Substitutions in a minibinder against a Flavobacteriaceae GxxExxY protein

The starting design was an 88-residue helical minibinder, modelled with four of its helices against a GxxExxY protein from Flavobacteriaceae. All structures and outcomes described here were computed, and none was measured.

Target sequence: MTQALNIIKEFDIFLEQEVITNGIELCNEAGLQFQLGLFLKLKYPDIKIEFERNINSIGINKTKGVYHKSVVDILIDQKIAIEIKFPTKGAYPKRTYQAIQDVCFLEILKKEKNIEGYAIFITPLFLFFDNSKKSDGIYKYLRKEKRIYKVDKCDVKPFMSKGLKELDICDSYPFELRELTNNNIKYYYYIIKI

Starting design: GRRRTRRFRRRLRRLSRAEDDVDVEAAIRLLMKIFFYFLDNADVFDDDDDAEELVALLFRLLFRYVTSSGNYSRYREFMSEFRRRRRR

Co-folded model of the target and the binder:
Amino acid sequence: MTQALNIIKEFDIFLEQEVITNGIELCNEAGLQFQLGLFLKLKYPDIKIEFERNINSIGINKTKGVYHKSVVDILIDQKIAIEIKFPTKGAYPKRTYQAIQDVCFLEILKKEKNIEGYAIFITPLFLFFDNSKKSDGIYKYLRKEKRIYKVDKCDVKPFMSKGLKELDICDSYPFELRELTNNNIKYYYYIIKI
Amino acid sequence: GRRRTRRFRRRLRRLSRAEDDVDVEAAIRLLMKIFFYFLDNADVFDDDDDAEELVALLFRLLFRYVTSSGNYSRYREFMSEFRRRRRR
Repeated sequence: MTQALNIIKEFDIFLEQEVITNGIELCNEAGLQFQLGLFLKLKYPDIKIEFERNINSIGINKTKGVYHKSVVDILIDQKIAIEIKFPTKGAYPKRTYQAIQDVCFLEILKKEKNIEGYAIFITPLFLFFDNSKKSDGIYKYLRKEKRIYKVDKCDVKPFMSKGLKELDICDSYPFELRELTNNNIKYYYYIIKI
Repeated sequence: GRRRTRRFRRRLRRLSRAEDDVDVEAAIRLLMKIFFYFLDNADVFDDDDDAEELVALLFRLLFRYVTSSGNYSRYREFMSEFRRRRRR
């Protein structure tokens, strides 16, 4: 692709232009996913955007374990994948784990098909990142270390009965927490490139 | 819940098959109705395979209509009305 698409920059522009300037309401994850895809298509008319594309249809066979996720939120030219989490309610260990699962999933897409992956996490709930609260186990990734990497059994031990388990992530992904205020609601977000 | 999800999916499948007979205004009204239902009820769809299929179908159809033939301005009108209703 001769035109480099910088998803980190485009997401910041999307938030500023569409959410703040044009008043598009951040309602939930599905809305955010669609509106981001639409923003990218209108700005870059030649890209091909697919929502919820099944990984089997792009030649990746579903396997047991880490491959519980079967679709890509946004796939661009079958070369860029974007996964979005936008929790607006509690269940902090589960939602943190799901954010880490996205990174694991995107690593697999990169290894299998050389797809450039981006994991977006945005929330109005600062508690996801609050190091003054419980910061061990599964909480350490977002609250203490601000870094996503391999999840060991000891990190999920209290939650294994709820389906949380080890995640084999090869690399380590630090993130910088960013902020956005819209309609007197503060949102906290990060973007990780795989 | 699940009964409404299955009903919406059935309606979208009919819309997907109704190529040359499509009333464009009726189509975008149905698509936006289902989209607003998702915007208001996102938690209902967690861990629901039927909802995942509905989202995929909805986004494919809505994206096609919104990005074609000047329909973006109509989409913006629906979104503006949705925002007004939520703020009241």

Binder residues F35, F59, L62, F63, V66, Y72 and Y75 covered a largely hydrophobic patch around target F34, L38 and F51. Binder F38, L39, A42, F82, R83 and R86 lined the target loop from G23 to N28, while binder D43 and D46 formed salt bridges with target K89 and R95, respectively. Each candidate was made from, and compared with, the best design so far, called the parent. Residues below belong to the binder unless marked as the target's.

The first candidate combined L62F and F63I. L62 had rested on target F34, and F63 on target F34, L38, K41, I49 and F51. The candidate was predicted to bind far more weakly and could not be placed reliably. A bulkier residue beside a beta-branched one may have fitted the patch poorly.

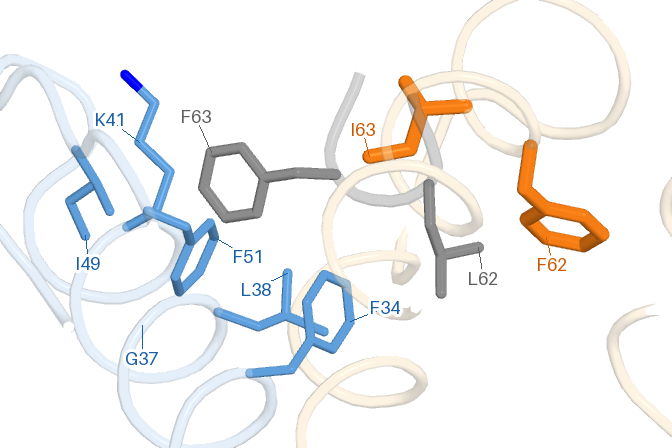
L62F and F63I on the parent's pose near target F34, L38 and F51, with old side chains gray, new ones orange and target residues blue. Dashes in these pictures mark polar contacts in a single prediction; the text counts only contacts that most of the models share.

Y75F removed the hydroxyl from a ring lying against target F34 and L38, while R86F replaced an arginine that paired with target E25 and touched target C27. This candidate scored far below the parent, and its position was uncertain. Loss of the salt bridge was a plausible cause, although the hydroxyl may also have mattered.

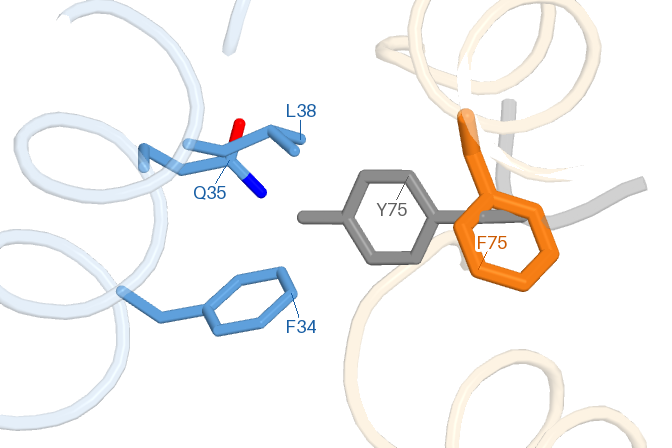
Y75F beside target F34, Q35 and L38.

L39I came with R86L. Both original residues touched target C27; L39 also made a backbone hydrogen bond to target N28, and R86 had its salt bridge to target E25. Predicted binding was much worse, with no dependable pose. Leucine could not supply the charge, and isoleucine may have sat awkwardly against the loop.

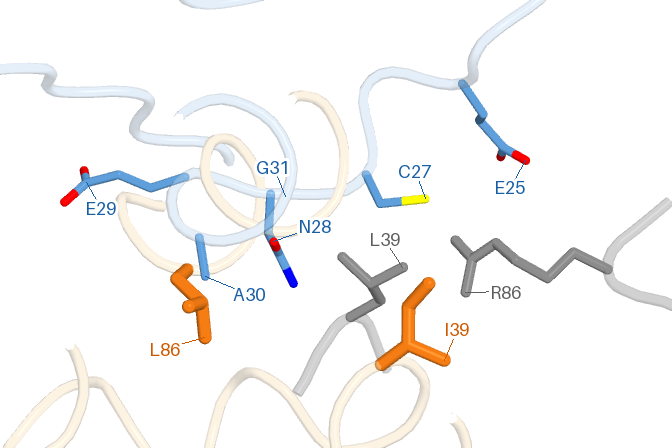
L39I and R86L on the parent's pose near target E25, C27 and N28.

R83Q changed a residue that touched target G23 and hydrogen-bonded to its backbone. The candidate was predicted to bind more tightly and became the parent. Q83 bonded to the backbone of both target G23 and E25 and lay against target I24 and E25, although F82 lost contact with target C27. The shorter amide, able to donate and accept hydrogen bonds, probably matched the loop backbone better.

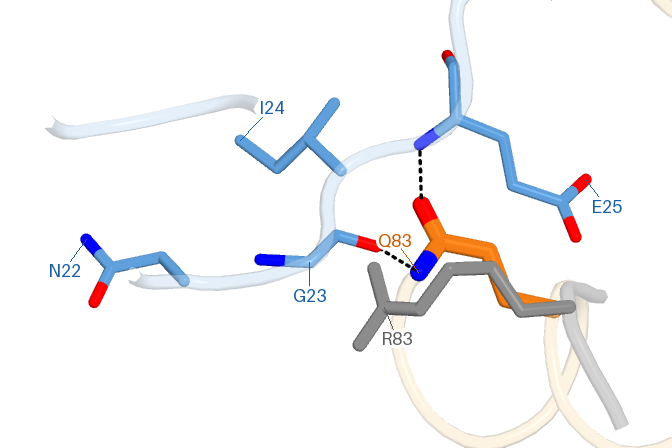
R83Q beside target G23, I24 and E25.

A42F enlarged a small residue next to target N28, and R86K altered the partner of target E25. Together they were predicted to diminish binding greatly, and no clear binding mode emerged. The ring may have crowded the loop, or lysine may have lacked arginine's reach and geometry.

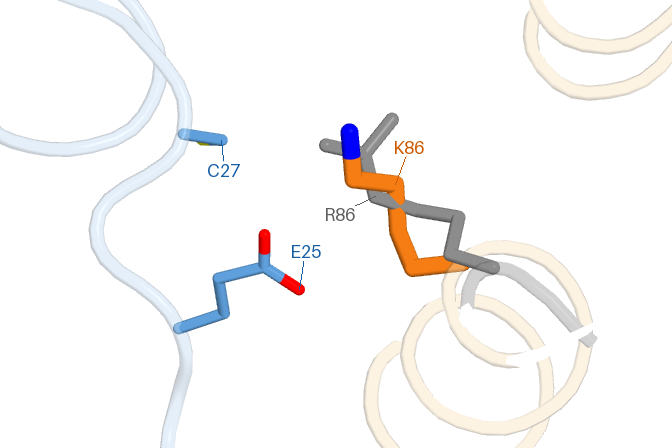
R86K beside target E25 and C27.

The next candidate carried A42L, F59K and F63E. A42 had adjoined target N28, F59 had covered target A30, Q33, F34 and F51, and F63 had filled the neighbouring part of the patch. It was expected to be a far weaker binder. The pose changed, and none of the new residues held a steady contact, probably because charges are costly to bury on a hydrophobic surface.

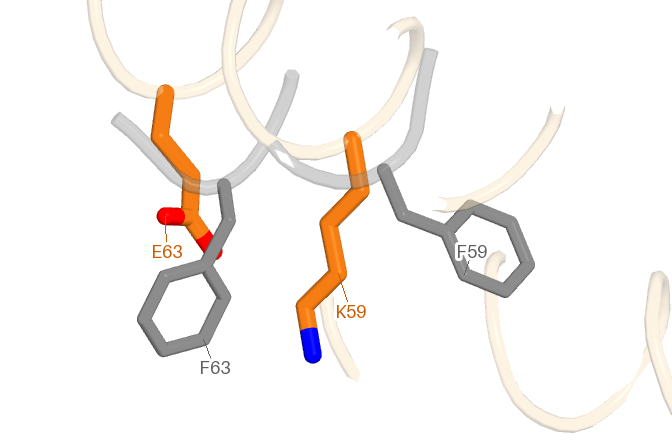
F59K and F63E, with the parent laid onto the candidate's pose.

V66L lengthened a side chain touching target L38, while Q83H replaced the amide bonded to the target loop. The pair scored far below the parent and left the placement unresolved. Histidine may have failed to reproduce the backbone bonds, but crowding by leucine was also possible.

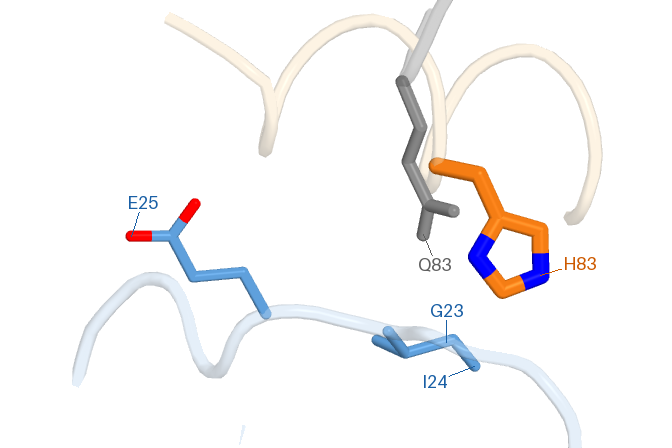
Q83H beside target G23, I24 and E25.

D43N neutralized the partner of target K89, and T67V changed a residue that only grazed target L38 and K41. Binding was predicted to be much weaker. Without a reliable pose, loss of the charge pair remained a tentative explanation.

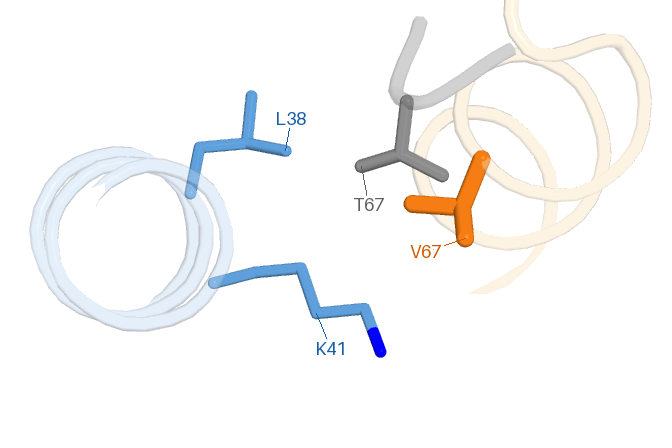
T67V beside target L38 and K41.

F38E, D43Q and F59Y were introduced together. F38 had made a backbone hydrogen bond to target N28, D43 had paired with target K89, and F59 had lain against target F34 and F51. The candidate was predicted to bind far worse and had no well-defined position. The added charge, the removed charge or a buried hydroxyl could each have contributed.

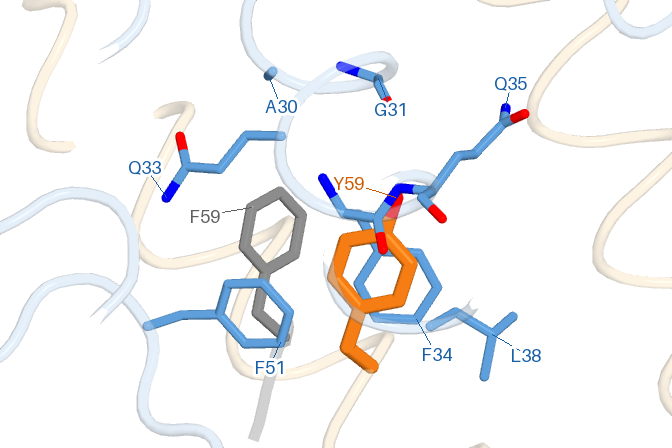
F59Y on the parent's pose near target A30, Q33, F34 and F51.

E52R was paired with F63L. Binder E52 had no stable contact in the parent, though it had started near target E52, and F63 touched target F34, L38, K41, I49 and F51. The substitutions were predicted to boost binding, and both were carried forward. L63 kept the same partners, so these contacts did not require a ring, while R52 made no persistent contact. The contacts did not explain the gain, although a positive charge near an acidic surface may have helped.

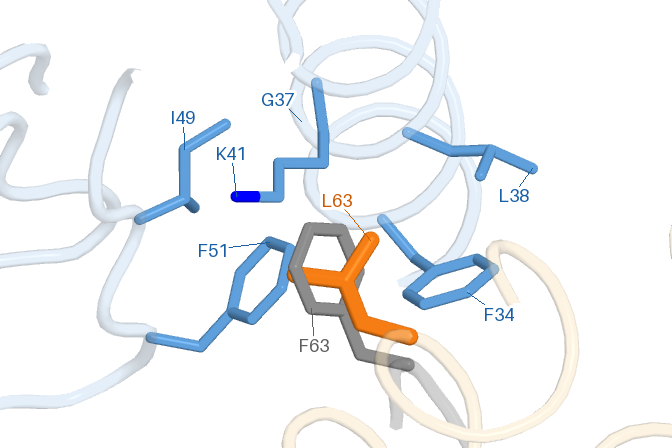
F63L among target F34, L38, K41, I49 and F51.

Another candidate combined L39H, F59W and R76N. L39 had met target C27 and N28, F59 had sat on the hydrophobic patch, and R76 had brushed target N22. It scored far below the parent, with no trustworthy pose. Tryptophan may have been too large, or histidine too polar.

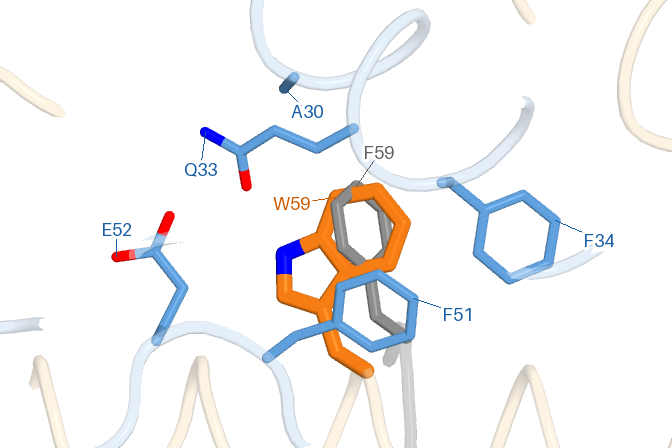
F59W beside target A30, Q33, F34 and F51.

D50E, V55L and M79Y followed. D50 had no regular partner, V55 touched target E52, and M79 only just reached target Q35. This candidate was expected to be a stronger binder and became the parent. E50 stayed out of contact, and L55 additionally reached target A30. Y79 lay against target I24 and Q35 and hydrogen-bonded to target Q35 and the backbone of target E25, while Q83 gave up its contact with target I24. The tyrosine's packing and polar bonds offered a likely explanation, but its effect was not isolated.

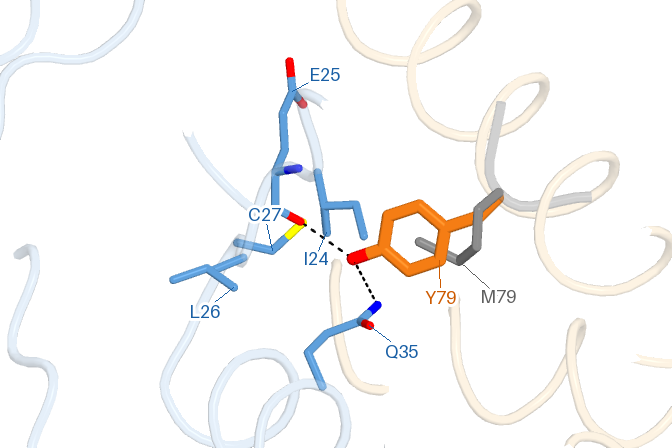
M79Y beside target I24, E25 and Q35.

D47R and L58V changed residues without lasting target contacts, and the accompanying F59Q replaced the ring on target A30, Q33, F34 and F51. The candidate was predicted to bind much more weakly. Q59 hydrogen-bonded to target Q33 and still touched target F34 and F51, but no longer target A30. Contacts shifted elsewhere: Y72, for example, gained a hydrogen bond to target E18, while F38 lost its bond to target N28. Removing the ring may have unsettled the interface.

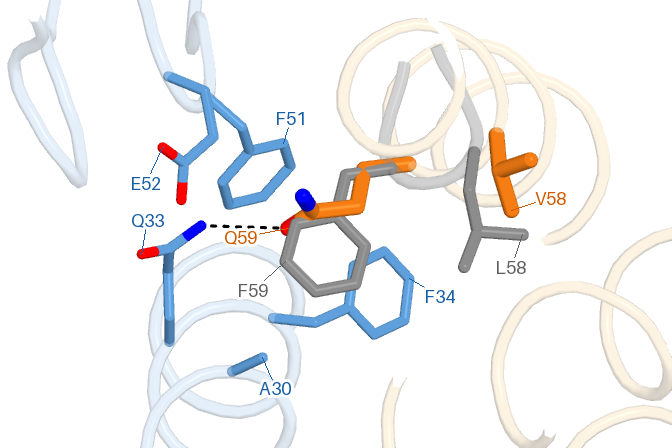
F59Q and L58V, shown with target Q33, F34 and F51.

F59Q, on the hydrophobic patch, was also combined with N71G, at a position with no steady partner. Predicted binding was far worse than the parent's. Q59 again bonded to target Q33, while Y79 and Q83 lost their bonds to the backbone of target E25. Glycine may have loosened its helix, but the shared F59Q was also suspect.

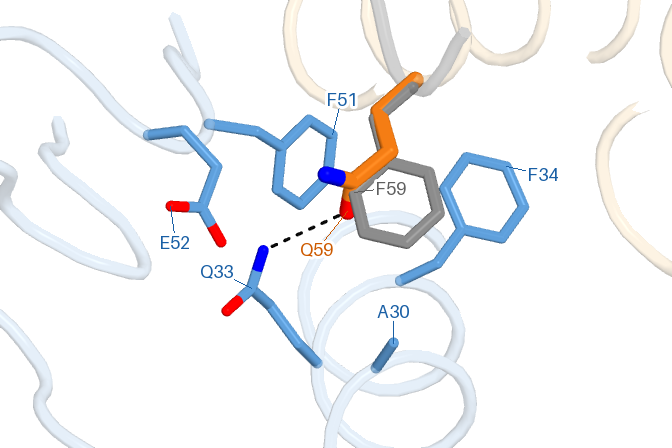
F59Q in the candidate carrying N71G, beside target Q33, F34 and F51.

F59Q was then made alone, replacing the ring that met target A30, Q33, F34 and F51. It was predicted to diminish binding sharply. Q59 bonded to target Q33, but F35 lost contact with target G31 and F38 lost its bond to target N28. This substitution was therefore sufficient for a large predicted loss, probably because a hydrogen bond could not compensate for aromatic packing.

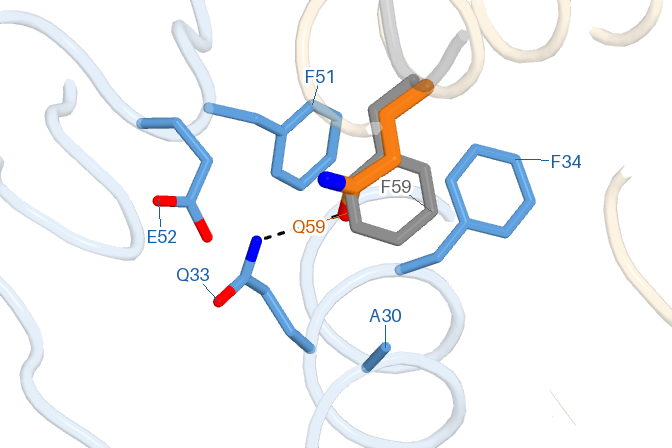
F59Q alone beside target A30, Q33, F34 and F51.

A56G removed a methyl group resting on target E52, alongside F59Q on the patch. The result was expected to be a much weaker binder. G56 only skimmed target F51 and E52, the F35 and F38 losses recurred, and Q83 lost its bond to target E25. Glycine apparently offered nothing to replace the ring.

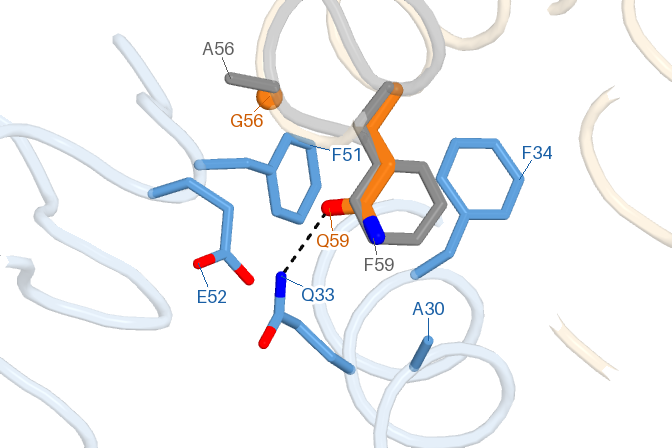
F59Q and A56G beside target Q33, F34, F51 and E52.

S68V changed a loop residue with no consistent target contact, together with F59Q at the same patch site. The candidate scored far below the parent. V68 found no partner, Q59 made its earlier contacts, and nothing was lost elsewhere. This suggested that the cost of F59Q arose mainly at its own site.

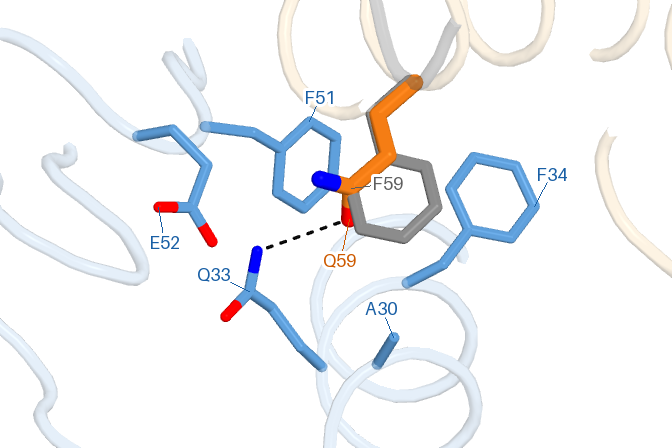
F59Q in the candidate carrying S68V, beside target Q33, F34 and F51.

The best design carried E52R, F63L, D50E, V55L, M79Y and R83Q. It was predicted to bind far more tightly than the starting design, and its interface was modelled with confidence. In this model, R52 formed salt bridges with target E52 and D73, Y75 hydrogen-bonded to target Q35, and R87 joined R86 at target E25.

Final design: GRRRTRRFRRRLRRLSRAEDDVDVEAAIRLLMKIFFYFLDNADVFDDDDEARELLALLFRLLLRYVTSSGNYSRYREFYSEFQRRRRR

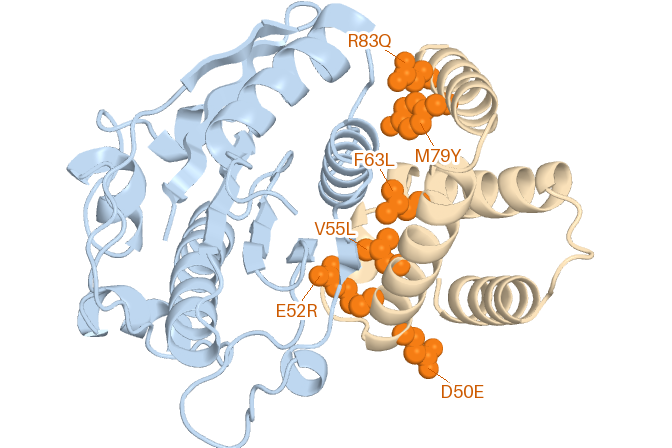
The final complex, with the target pale blue, the binder pale orange and side chains that differ from the start as orange spheres.

Overall, the predictions favored hydrophobic cover over target F34, L38 and F51, with phenylalanine at binder position 59, leucine accepted at 63, and F35, L62, V66 and Y75 around them. Along the target loop, they favored side chains that hydrogen-bond to backbone: glutamine at 83 and, less certainly, tyrosine at 79. The preferred charges complemented the target's, with arginine at 52 and 86 and aspartate at 43. The clearest substitution to avoid was glutamine at 59, and every other replacement there also appeared in a much weaker predicted binder. Enlarging A42 or replacing L39, D43 or R86 was likewise disfavored, although these changes were only examined in combinations.